Antibody mutations at the surface of an RsgI domain

An arginine on a beta strand sits at the centre of this site, between a hydrophobic patch and a short polar loop. It belongs to the target, an RsgI N-terminal anti-sigma domain-containing protein from Bacillota. All structures and binding outcomes here are computed, and none is measured.

The target sequence is MTMQAIVIGVQRNRLLVLDLETRQRVIVHTPHAHRFRQGNVVRIRYNGVMTRSIPPQITAISIFALPWGGPWCNANTCQ

The starting antibody Fv is VH: QVQLVQSGAEVKKPGASVKVSCKASGYTFTLAFIHWVRQAPGQGLEWMGYIFPASGFTKYNEKFRGKATMTSDTSASTAYMELSSLRSDDTAVYYCARDEVDQKGLDYWGQGTTVTVSS VL: DIVMTQSPSTLSASVGDRVTITCKASQDVSTYLAWYQQKPGKAPKLLISDASKLHSGVPSRFSGSGSGTEFTLTISSLQPDDFATYFCQQSFKFPWTFGQGTKLEIK

Predicted starting complex, target first:
């Protein structure tokens, strides 16, 4: 399963994101959290499992930043 | 200092189209959602959908899918909503409103654009 | 669709009164509830987000409470500037929906 989201918080080994499809907060577990910052638009692959917590939590299989309007990085998503 | 300034009032005949603009200033346009909300004369508020300008992602209320098309121009810090195949019951005030990622709610609103559809 | 029902539809009150407006959701919306004020000919203005979070610049006489299906907006001491229509709005599930509004009139 795939989610498009905006990063709203970065912590050790997890991100707080806003799901663009649902406008809901999600905690994303990843060892790569440090590669992202607030304002990044990301595509997250995960196995479709969400916890029932508030906010719900997922474990990322992969995450990468999307550039504005295209496949390449723009200033905010690569900095 | 956040400001949303909408295009002026429109009078249209049935079957025509209209494109309403919403120019944003005082914040980073690409880091917040823009929602569209309508208010028919003497009635309440109706959510139409949103766009996230950084990605172009849109979410529509299904009632307006096919009627409304939401776009944005990030270089102009402007959101647009086009209404097609206008009918008299599309007569309303159309608002754009900002949805900041860290806060819940529509915190800044445009002044509204009155669209009147009459023969 | 989640139906948001406000009560009362119209409320008459005097300056200095404490007023309470309620909003009931047809299903659980958690705390994803906002309150707006609208004056004639003007855009709505955000008062409260997340059921109880006062928006910046909104006077402290406004407060919100509730979760799940029942929510309350309270004005502790009504001022002349507060005569307006008030809307609740849920952002829990699409489509996002507003209450029908409560008109607060001078007595």
């Amino acid at each position: 399963m795939t989610m498009q989201a905006i990063v709203i918080g970065v912590q050790r080994n997890r991100l707080l994101v806003l799901d663009l499809e649902t406008r809901q907060r999600v905690i994303v577990h990843t060892p790569h959290a440090h590669r992202f910052r607030q304002g990044n638009v990301v595509r997250i692959r995960y196995n479709g499992v969400m916890t029932r917590s508030i906010p719900p939590q997922i474990t990322a299989i992969s995450i990468f930043a999307l550039p504005w309007g295209g496949p390449w990085c723009n200033a905010n998503t690569c900095q | 200092q956040v400001q949303l300034v909408q295009s002026g009032a429109e009078v249209k005949k049935p079957g025509a189209s209209v494109k309403v603009s919403c120019k944003a200033s005082g914040y980073t346009f690409t880091l917040a959602f823009i929602h569209w909300v309508r208010q028919a004369p003497g009635q309440g508020l109706e959510w139409m959908g949103y766009i996230f300008p950084a990605s172009g992602f849109t979410k529509y209320n299904e009632k307006f899918r096919g009627k409304a098309t939401m776009t944005s121009d990030t270089s102009a810090s402007t959101a647009y909503m086009e209404l097609s195949s206008l009918r008299s019951d599309d007569t309303a005030v159309y608002y754009c409103a900002r949805d900041e990622v860290d806060q819940k709610g529509l915190d800044y609103w445009g002044q509204g654009t009155t669209v009147t559809v009459s023969s | 669709d989640i139906v948001m029902t406000q009560s009362p539809s119209t409320l008459s009150a005097s300056v200095g009164d404490r007023v309470t407006i309620t909003c009931k959701a047809s299903q659980d919306v958690s705390t994803y509830l906002a309150w707006y004020q609208q004056k004639p000919g003007k855009a709505p203005k955000l008062l409260i987000s997340d059921a109880s979070k006062l928006h910046s610049g909104v006077p402290s006489r406004f407060s919100g409470s509730g979760s799940g299906t029942e929510f309350t907006l309270t004005i502790s001491s009504l001022q002349p500037d507060d005569f307006a229509t008030y809307f609740c709005q849920q952002s829990f599930k699409f489509p996002w929906t507003f209450g029908q509004g409560t008109k607060l009139e001078i007595k």

Numbering runs sequentially along each chain. Binder residues are marked VH or VL, and all others belong to the target. Each mutant is made from the working design, the best so far, and compared with it.

VH Phe52 in CDR-H2 rests on target Ile6 and Leu20, and VL Trp96 in CDR-L3 lies against target Arg23. Is the mutant with VH F52R and VL W96P predicted to be a tighter or a looser binder?

Far looser, and it is dropped. No reliable bound structure emerges. Charge on a hydrophobic patch and loss of the ring beside Arg23 are both plausible causes.

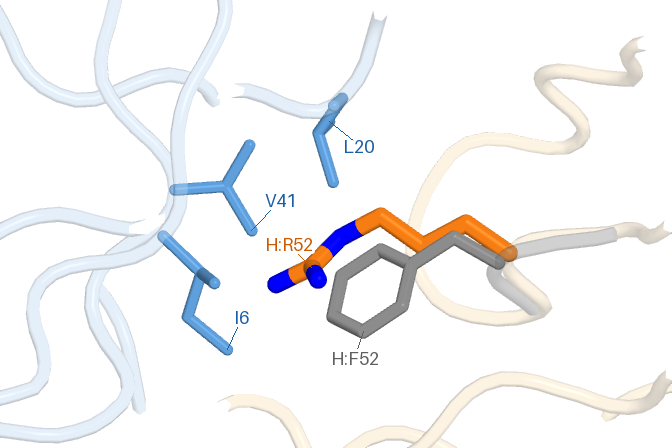
VH F52R is overlaid on the earlier pose near target Ile6, Leu20 and Val41, with the old side chain gray, the new one orange and target residues blue. Here and below, any dashes link polar atoms that lie close in one sampled model; the text counts only contacts that most of the models share.

VH Tyr50 in CDR-H2 hydrogen bonds to the backbone of target Leu20 and leans on Arg23. What would you expect VH Y50M to do to binding, if anything?

Probably nothing: predicted binding is about the same, and tyrosine stays. Methionine only grazes Leu20, which suggests that the hydrogen bond is dispensable.

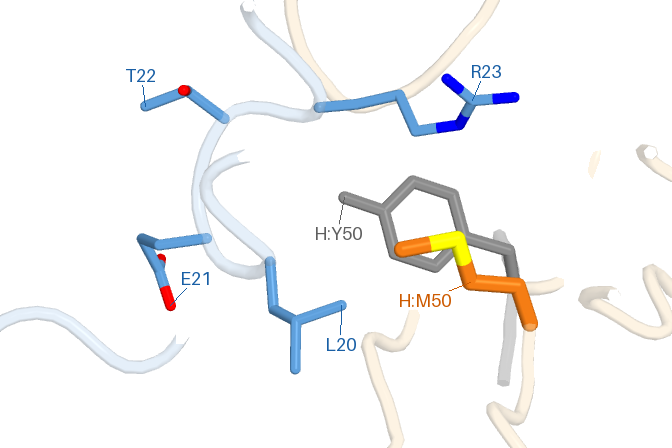
VH Y50M is shown with target Leu20, Glu21, Thr22 and Arg23.

VH F52Y adds a hydroxyl to the ring covering target Ile6 and Leu20. Does it make the modelled binder stickier?

Yes, stickier, and this becomes the working design. Tyrosine keeps both contacts and reaches Val41, although VH Val101 slips away from Ile8. Wider coverage of the hydrophobic patch probably explains the gain.

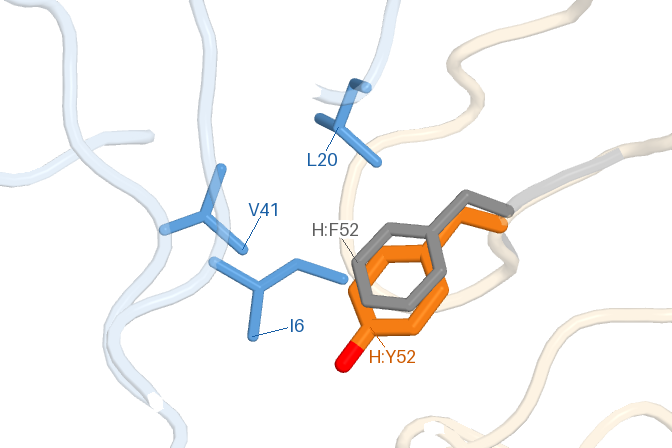
VH F52Y is shown with target Ile6, Leu20 and Val41.

VH Tyr50 contacts target Leu20 and Arg23, while VH Val101 in CDR-H3 now only skims Ile6, Ile8, Leu18, Arg23 and Arg25. Does VH Y50N with VH V101A weaken or strengthen predicted binding?

It weakens it, so neither is kept. Asparagine makes no lasting contact, and alanine touches only lightly. The binder shifts: VH Phe33 leaves Arg23, VH Tyr52 leaves Leu20, and VH Phe57 trades Glu21 for Val41. Shrinking both side chains may remove bulk that seats the neighbouring rings.

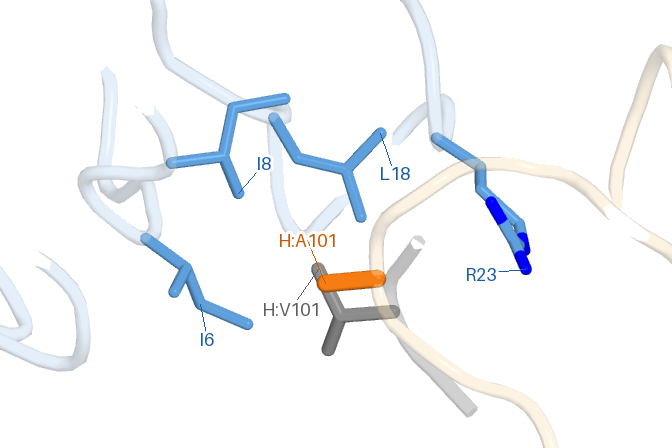
VH V101A is shown with target Ile6, Ile8, Leu18 and Arg23.

VL Tyr32 in CDR-L1 now just brushes target Gln24, and VL Phe94 in CDR-L3 covers Thr22 and Arg23. Does VL Y32E with VL F94H damage predicted binding?

It doesn't; predicted binding improves greatly, and both join the working design. Glutamate hydrogen bonds to Gln24, while histidine stays against Thr22 and bonds to its backbone. Polar partners seem to suit this stretch, though neither mutation can be credited alone.

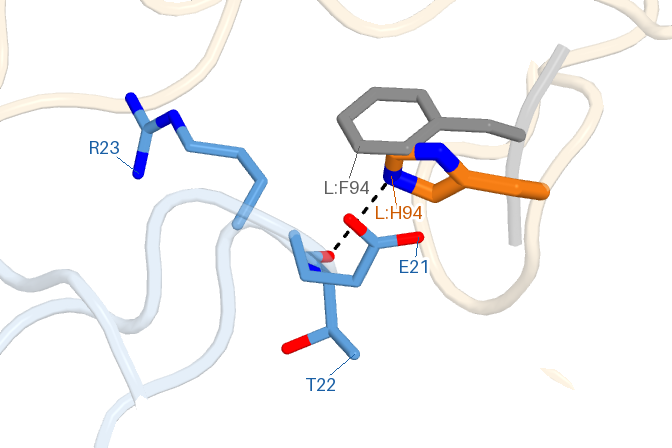
VL F94H is shown with target Glu21, Thr22 and Arg23.

VH Tyr52 spans target Ile6, Leu20 and Val41. Does VH Y52R help or harm predicted binding?

It harms it severely, and tyrosine stays. The complex can no longer be modelled with confidence. Arginine is the only change this time, and its flexible, charged side chain probably makes a poor cover for hydrophobic residues.

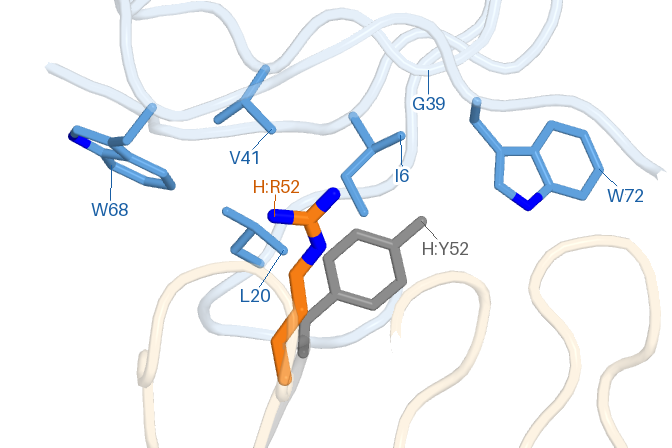
VH Y52R is shown with target residues including Ile6, Leu20, Val41 and Trp68.

VH Thr28 in CDR-H1 has no steady partner, and VH Val101 now sits against target Ile6. Is the mutant with VH T28L and VH V101L a tighter or a looser binder?

Neither; predicted affinity roughly matches the working design, which stands. VH Leu28 remains unengaged. VH Leu101 adds Leu18 and VH Lys104 gains hydrogen bonds to Gln24 and the Arg23 backbone, but VH Phe33 loses Leu18. These changes may offset one another.

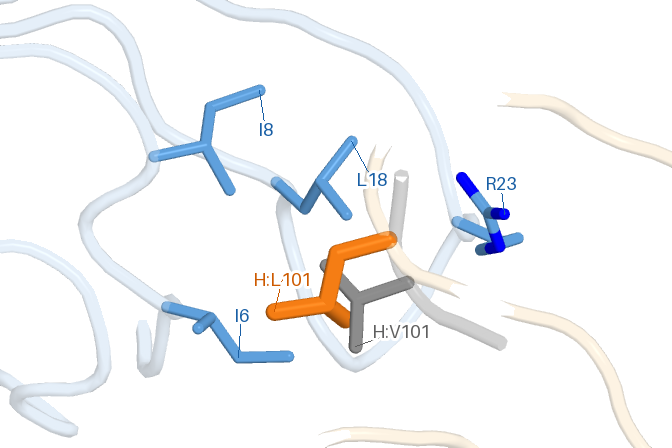
VH V101L is shown with target Ile6, Ile8, Leu18 and Arg23.

VH Phe57 in CDR-H2 lies across target Gln4, Leu20 and Glu21. What would you expect VH F57Q to do to binding?

Probably weaken it: the predicted loss is large, and the mutation is discarded. There is no dependable structure to inspect, but polar glutamine presumably cannot replace the broad face that the ring offers Leu20.

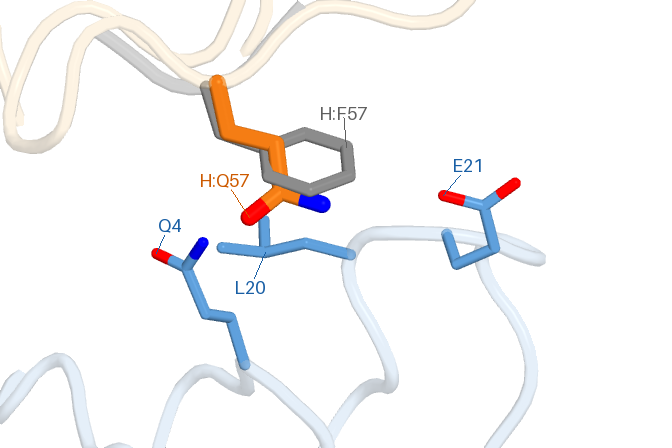
VH F57Q is overlaid on the earlier pose near target Gln4, Leu20 and Glu21.

VH Phe33 in CDR-H1 nestles among target Ile6, Leu18, Leu20 and Arg23, and VH Lys59 in CDR-H2 forms a salt bridge with Glu21. Does VH F33H with VH K59Y make the modelled binder stickier?

No, much less sticky, and neither is kept. The binder's placement becomes uncertain. A more polar ring on the hydrophobic patch, the loss of the charge pair, or both could be responsible.

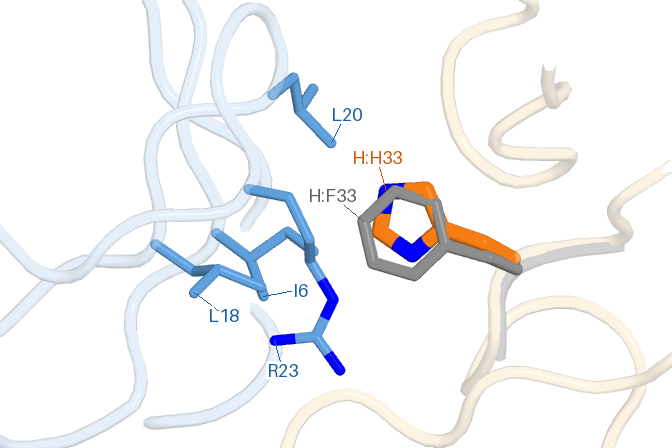
VH F33H is overlaid on the earlier pose near target Ile6, Leu18, Leu20 and Arg23.

VH Leu31 in CDR-H1 makes no lasting contact, and VH Asp102 in CDR-H3 only grazes target Ile8, Arg25 and Gln38. Does VH L31S with VH D102L weaken or strengthen predicted binding?

It strengthens it, and both are carried forward. VH Leu102 settles on Ile8, and its backbone hydrogen bonds to Arg25, while VH Ser31 stays unengaged. The new hydrophobic contact is a plausible reason, although an indirect contribution from serine cannot be excluded.

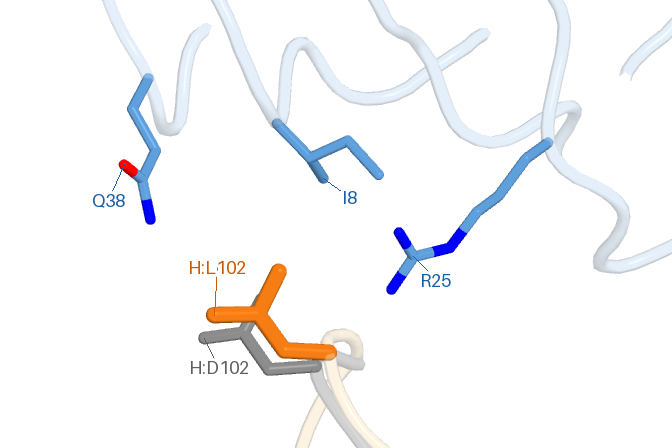
VH D102L is shown with target Ile8, Arg25 and Gln38.

VH Lys59 lies along target Glu21 and pairs with its charge, while VH Gln103 in CDR-H3 brushes Arg23. Does VH K59H with VH Q103E damage binding?

It does; predicted binding suffers, and the working design stands. Histidine hydrogen bonds to the side chain and backbone of Glu21, and the new glutamate still only brushes Arg23. VH Ser55 gains Val41 and VH Phe57 gains Gln4, while VL Glu32 loses its bond to Gln24. The added contacts may not repay the lost salt bridge, though either mutation could contribute.

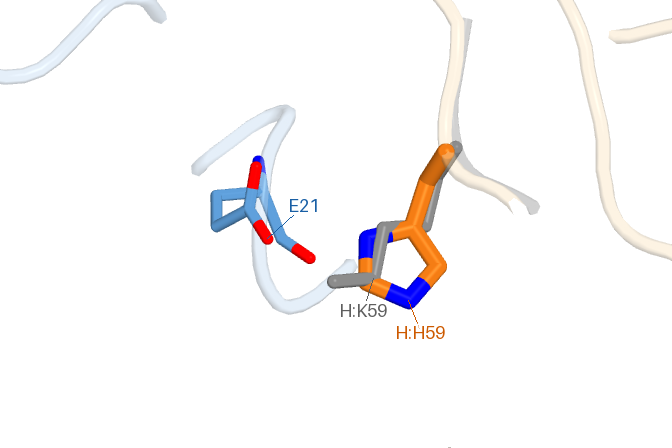
VH K59H is shown with target Glu21.

VH Phe57 covers target Leu20 and Glu21, while VH Val101 touches Ile6 and bonds through its backbone to Arg23. Does VH F57L with VH V101E help or harm predicted binding?

It harms it greatly, and both are dropped. No trustworthy pose results. Leucine may be an inadequate substitute for the flat ring, and glutamate would bring charge to the hydrophobic patch.

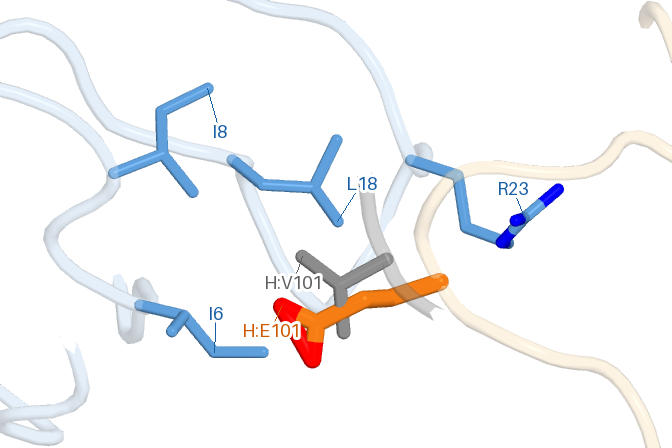
VH V101E is shown with target Ile6, Ile8, Leu18 and Arg23.

VH Asp99 in CDR-H3 forms a salt bridge with target Arg23. VL His94 rests on Thr22 and bonds to the backbones of Glu21 and Thr22. Is the mutant with VH D99S and VL H94P predicted to bind more tightly or more loosely?

Far more loosely, and it is set aside. Its bound arrangement is unresolved. Serine lacks the charge and proline cannot donate hydrogen bonds, so either could account for the loss.

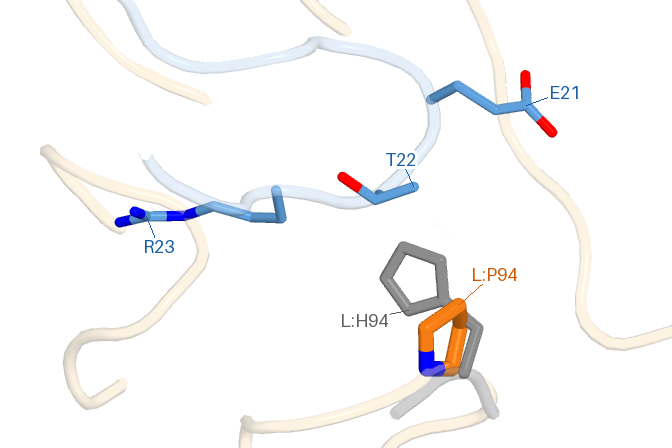
VL H94P is overlaid on the earlier pose near target Glu21, Thr22 and Arg23.

VH Asp99 thus still pairs with target Arg23, and VL His94 still holds the adjoining loop. What would you expect VH D99R with VL H94Q to do to binding?

Probably weaken it: the predicted drop is large, and neither is kept. No convincing complex emerges. Glutamine can still donate hydrogen bonds, so repulsion between the new arginine and Arg23 is a tempting explanation, but this pair does not isolate it.

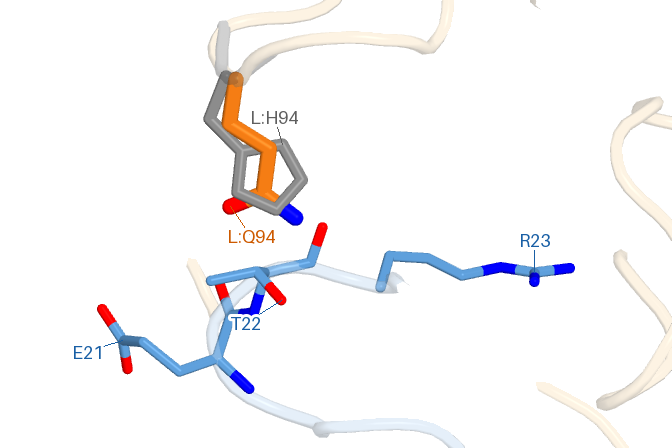
VL H94Q is overlaid on the earlier pose near target Glu21, Thr22 and Arg23.

VH Phe57 rests on target Leu20 and Glu21, and VL Glu32 hydrogen bonds to Gln24. Does VH F57V with VL E32R make the modelled binder stickier?

No, far less sticky, and the working design is unchanged. The pose is unreliable. Every replacement of this ring accompanies a large predicted loss, though added positive charge near an arginine-bearing strand may also matter.

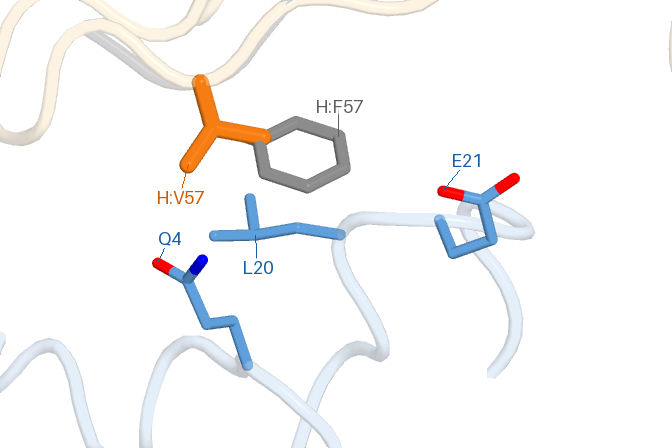
VH F57V is overlaid on the earlier pose near target Gln4, Leu20 and Glu21.

VH Lys104 in CDR-H3 lies against target Arg23 and hydrogen bonds to its backbone and to Gln24. Does VH K104D weaken or strengthen binding?

Neither; predicted binding is steady, and lysine stays. Aspartate forms salt bridges with Arg23 and Arg25, and the VL Ser91 backbone bonds to Gln24. However, the lysine's hydrogen bonds disappear, as does the bond from VH Leu102 to Arg25, so the trade appears about even.

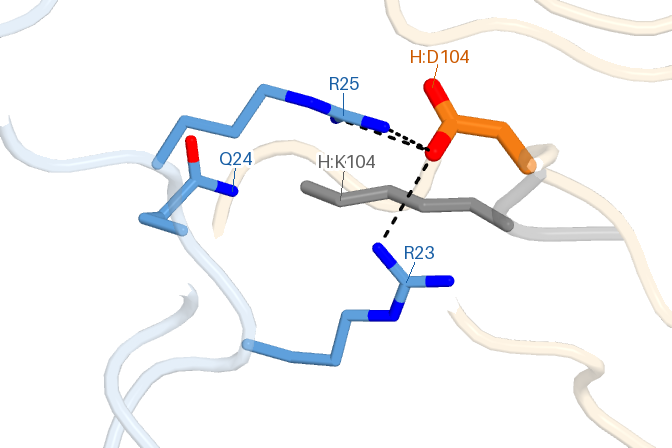
VH K104D is shown with target Arg23, Gln24 and Arg25.

In CDR-L3, VL Ser91 skims target Gln24 and VL Trp96 presses against Arg23. Does VL S91T with VL W96Y damage binding?

It does; predicted binding suffers, and both are discarded. Threonine still skims Gln24, while tyrosine scarcely reaches Thr22 and Arg23. VL Glu32 and VL His94 lose their bonds to Gln24 and Thr22 respectively, though the VH Glu100 backbone gains one to Arg23. The smaller ring may support this region less well, but its effect is not separated from threonine's.

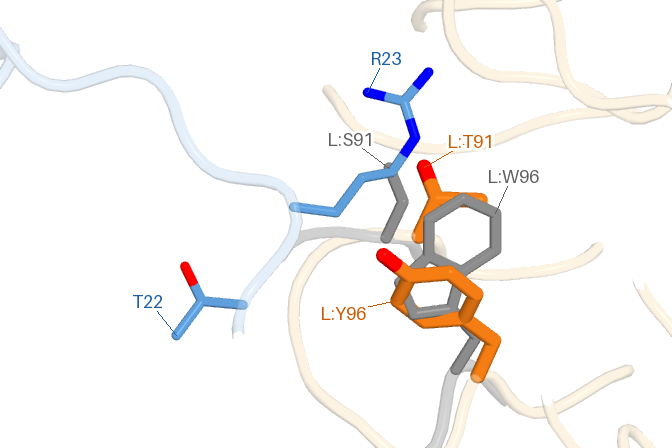
VL W96Y and VL S91T are shown with target Thr22 and Arg23.

Target Gln24 hydrogen bonds to VL Glu32 and to the backbone of VL Phe92 in CDR-L3. Does VL E32D with VL F92N help or harm predicted binding?

Neither, really, so the working design stands. The shorter aspartate hardly reaches Gln24, asparagine preserves the backbone bond, and VH Tyr50 gains a bond to the Glu21 backbone. The glutamate's hydrogen bond therefore seems either modest in value or compensated.

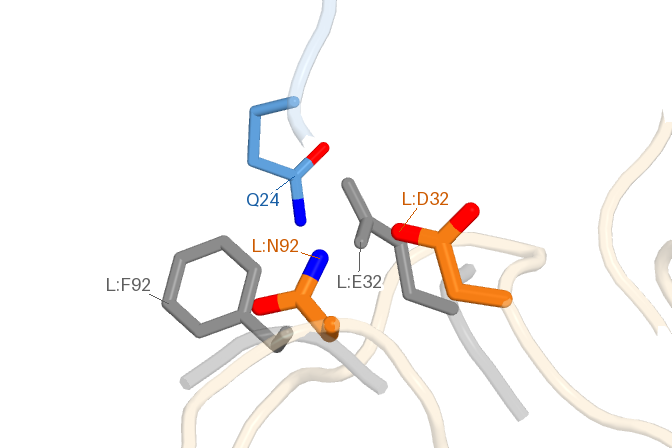
VL F92N and VL E32D are shown with target Gln24.

The best design overall carries VH L31S, F52Y and D102L with VL Y32E and F94H. It is predicted to bind far better than the start, with a confidently modelled interface.

Its sequence is VH: QVQLVQSGAEVKKPGASVKVSCKASGYTFTSAFIHWVRQAPGQGLEWMGYIYPASGFTKYNEKFRGKATMTSDTSASTAYMELSSLRSDDTAVYYCARDEVLQKGLDYWGQGTTVTVSS VL: DIVMTQSPSTLSASVGDRVTITCKASQDVSTELAWYQQKPGKAPKLLISDASKLHSGVPSRFSGSGSGTEFTLTISSLQPDDFATYFCQQSFKHPWTFGQGTKLEIK

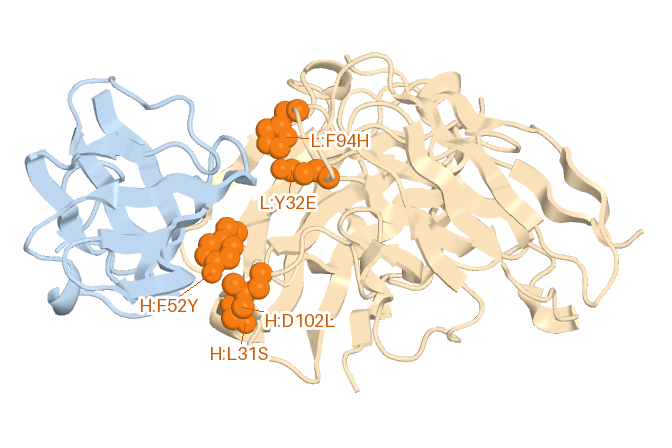
The whole final complex shows the target in pale blue, the binder in pale orange and side chains that differ from the start as orange spheres.

The predictions favor aromatic rings over the target's Ile6, Leu18, Leu20 and Val41, supplied by VH Phe33, VH Tyr52 and VH Phe57, with single mutations supporting the latter two. Nonpolar side chains at VH 101 and 102 extend this cover to Ile8. Paired mutations suggest keeping VH Asp99 and the large ring of VL Trp96 beside Arg23, a positive VH Lys59 opposite Glu21, and a hydrogen-bonding VL His94 against the loop backbone.

There appears to be some latitude at VH 50, VH 104, VL 32 and VL 92, and extra salt bridges need not improve predicted binding. The predictions disfavor charge on the hydrophobic patch and loss of its aromatic cover, along with combinations that shrink both VH 50 and VH 101 or remove the charges of VH Asp99 or VH Lys59.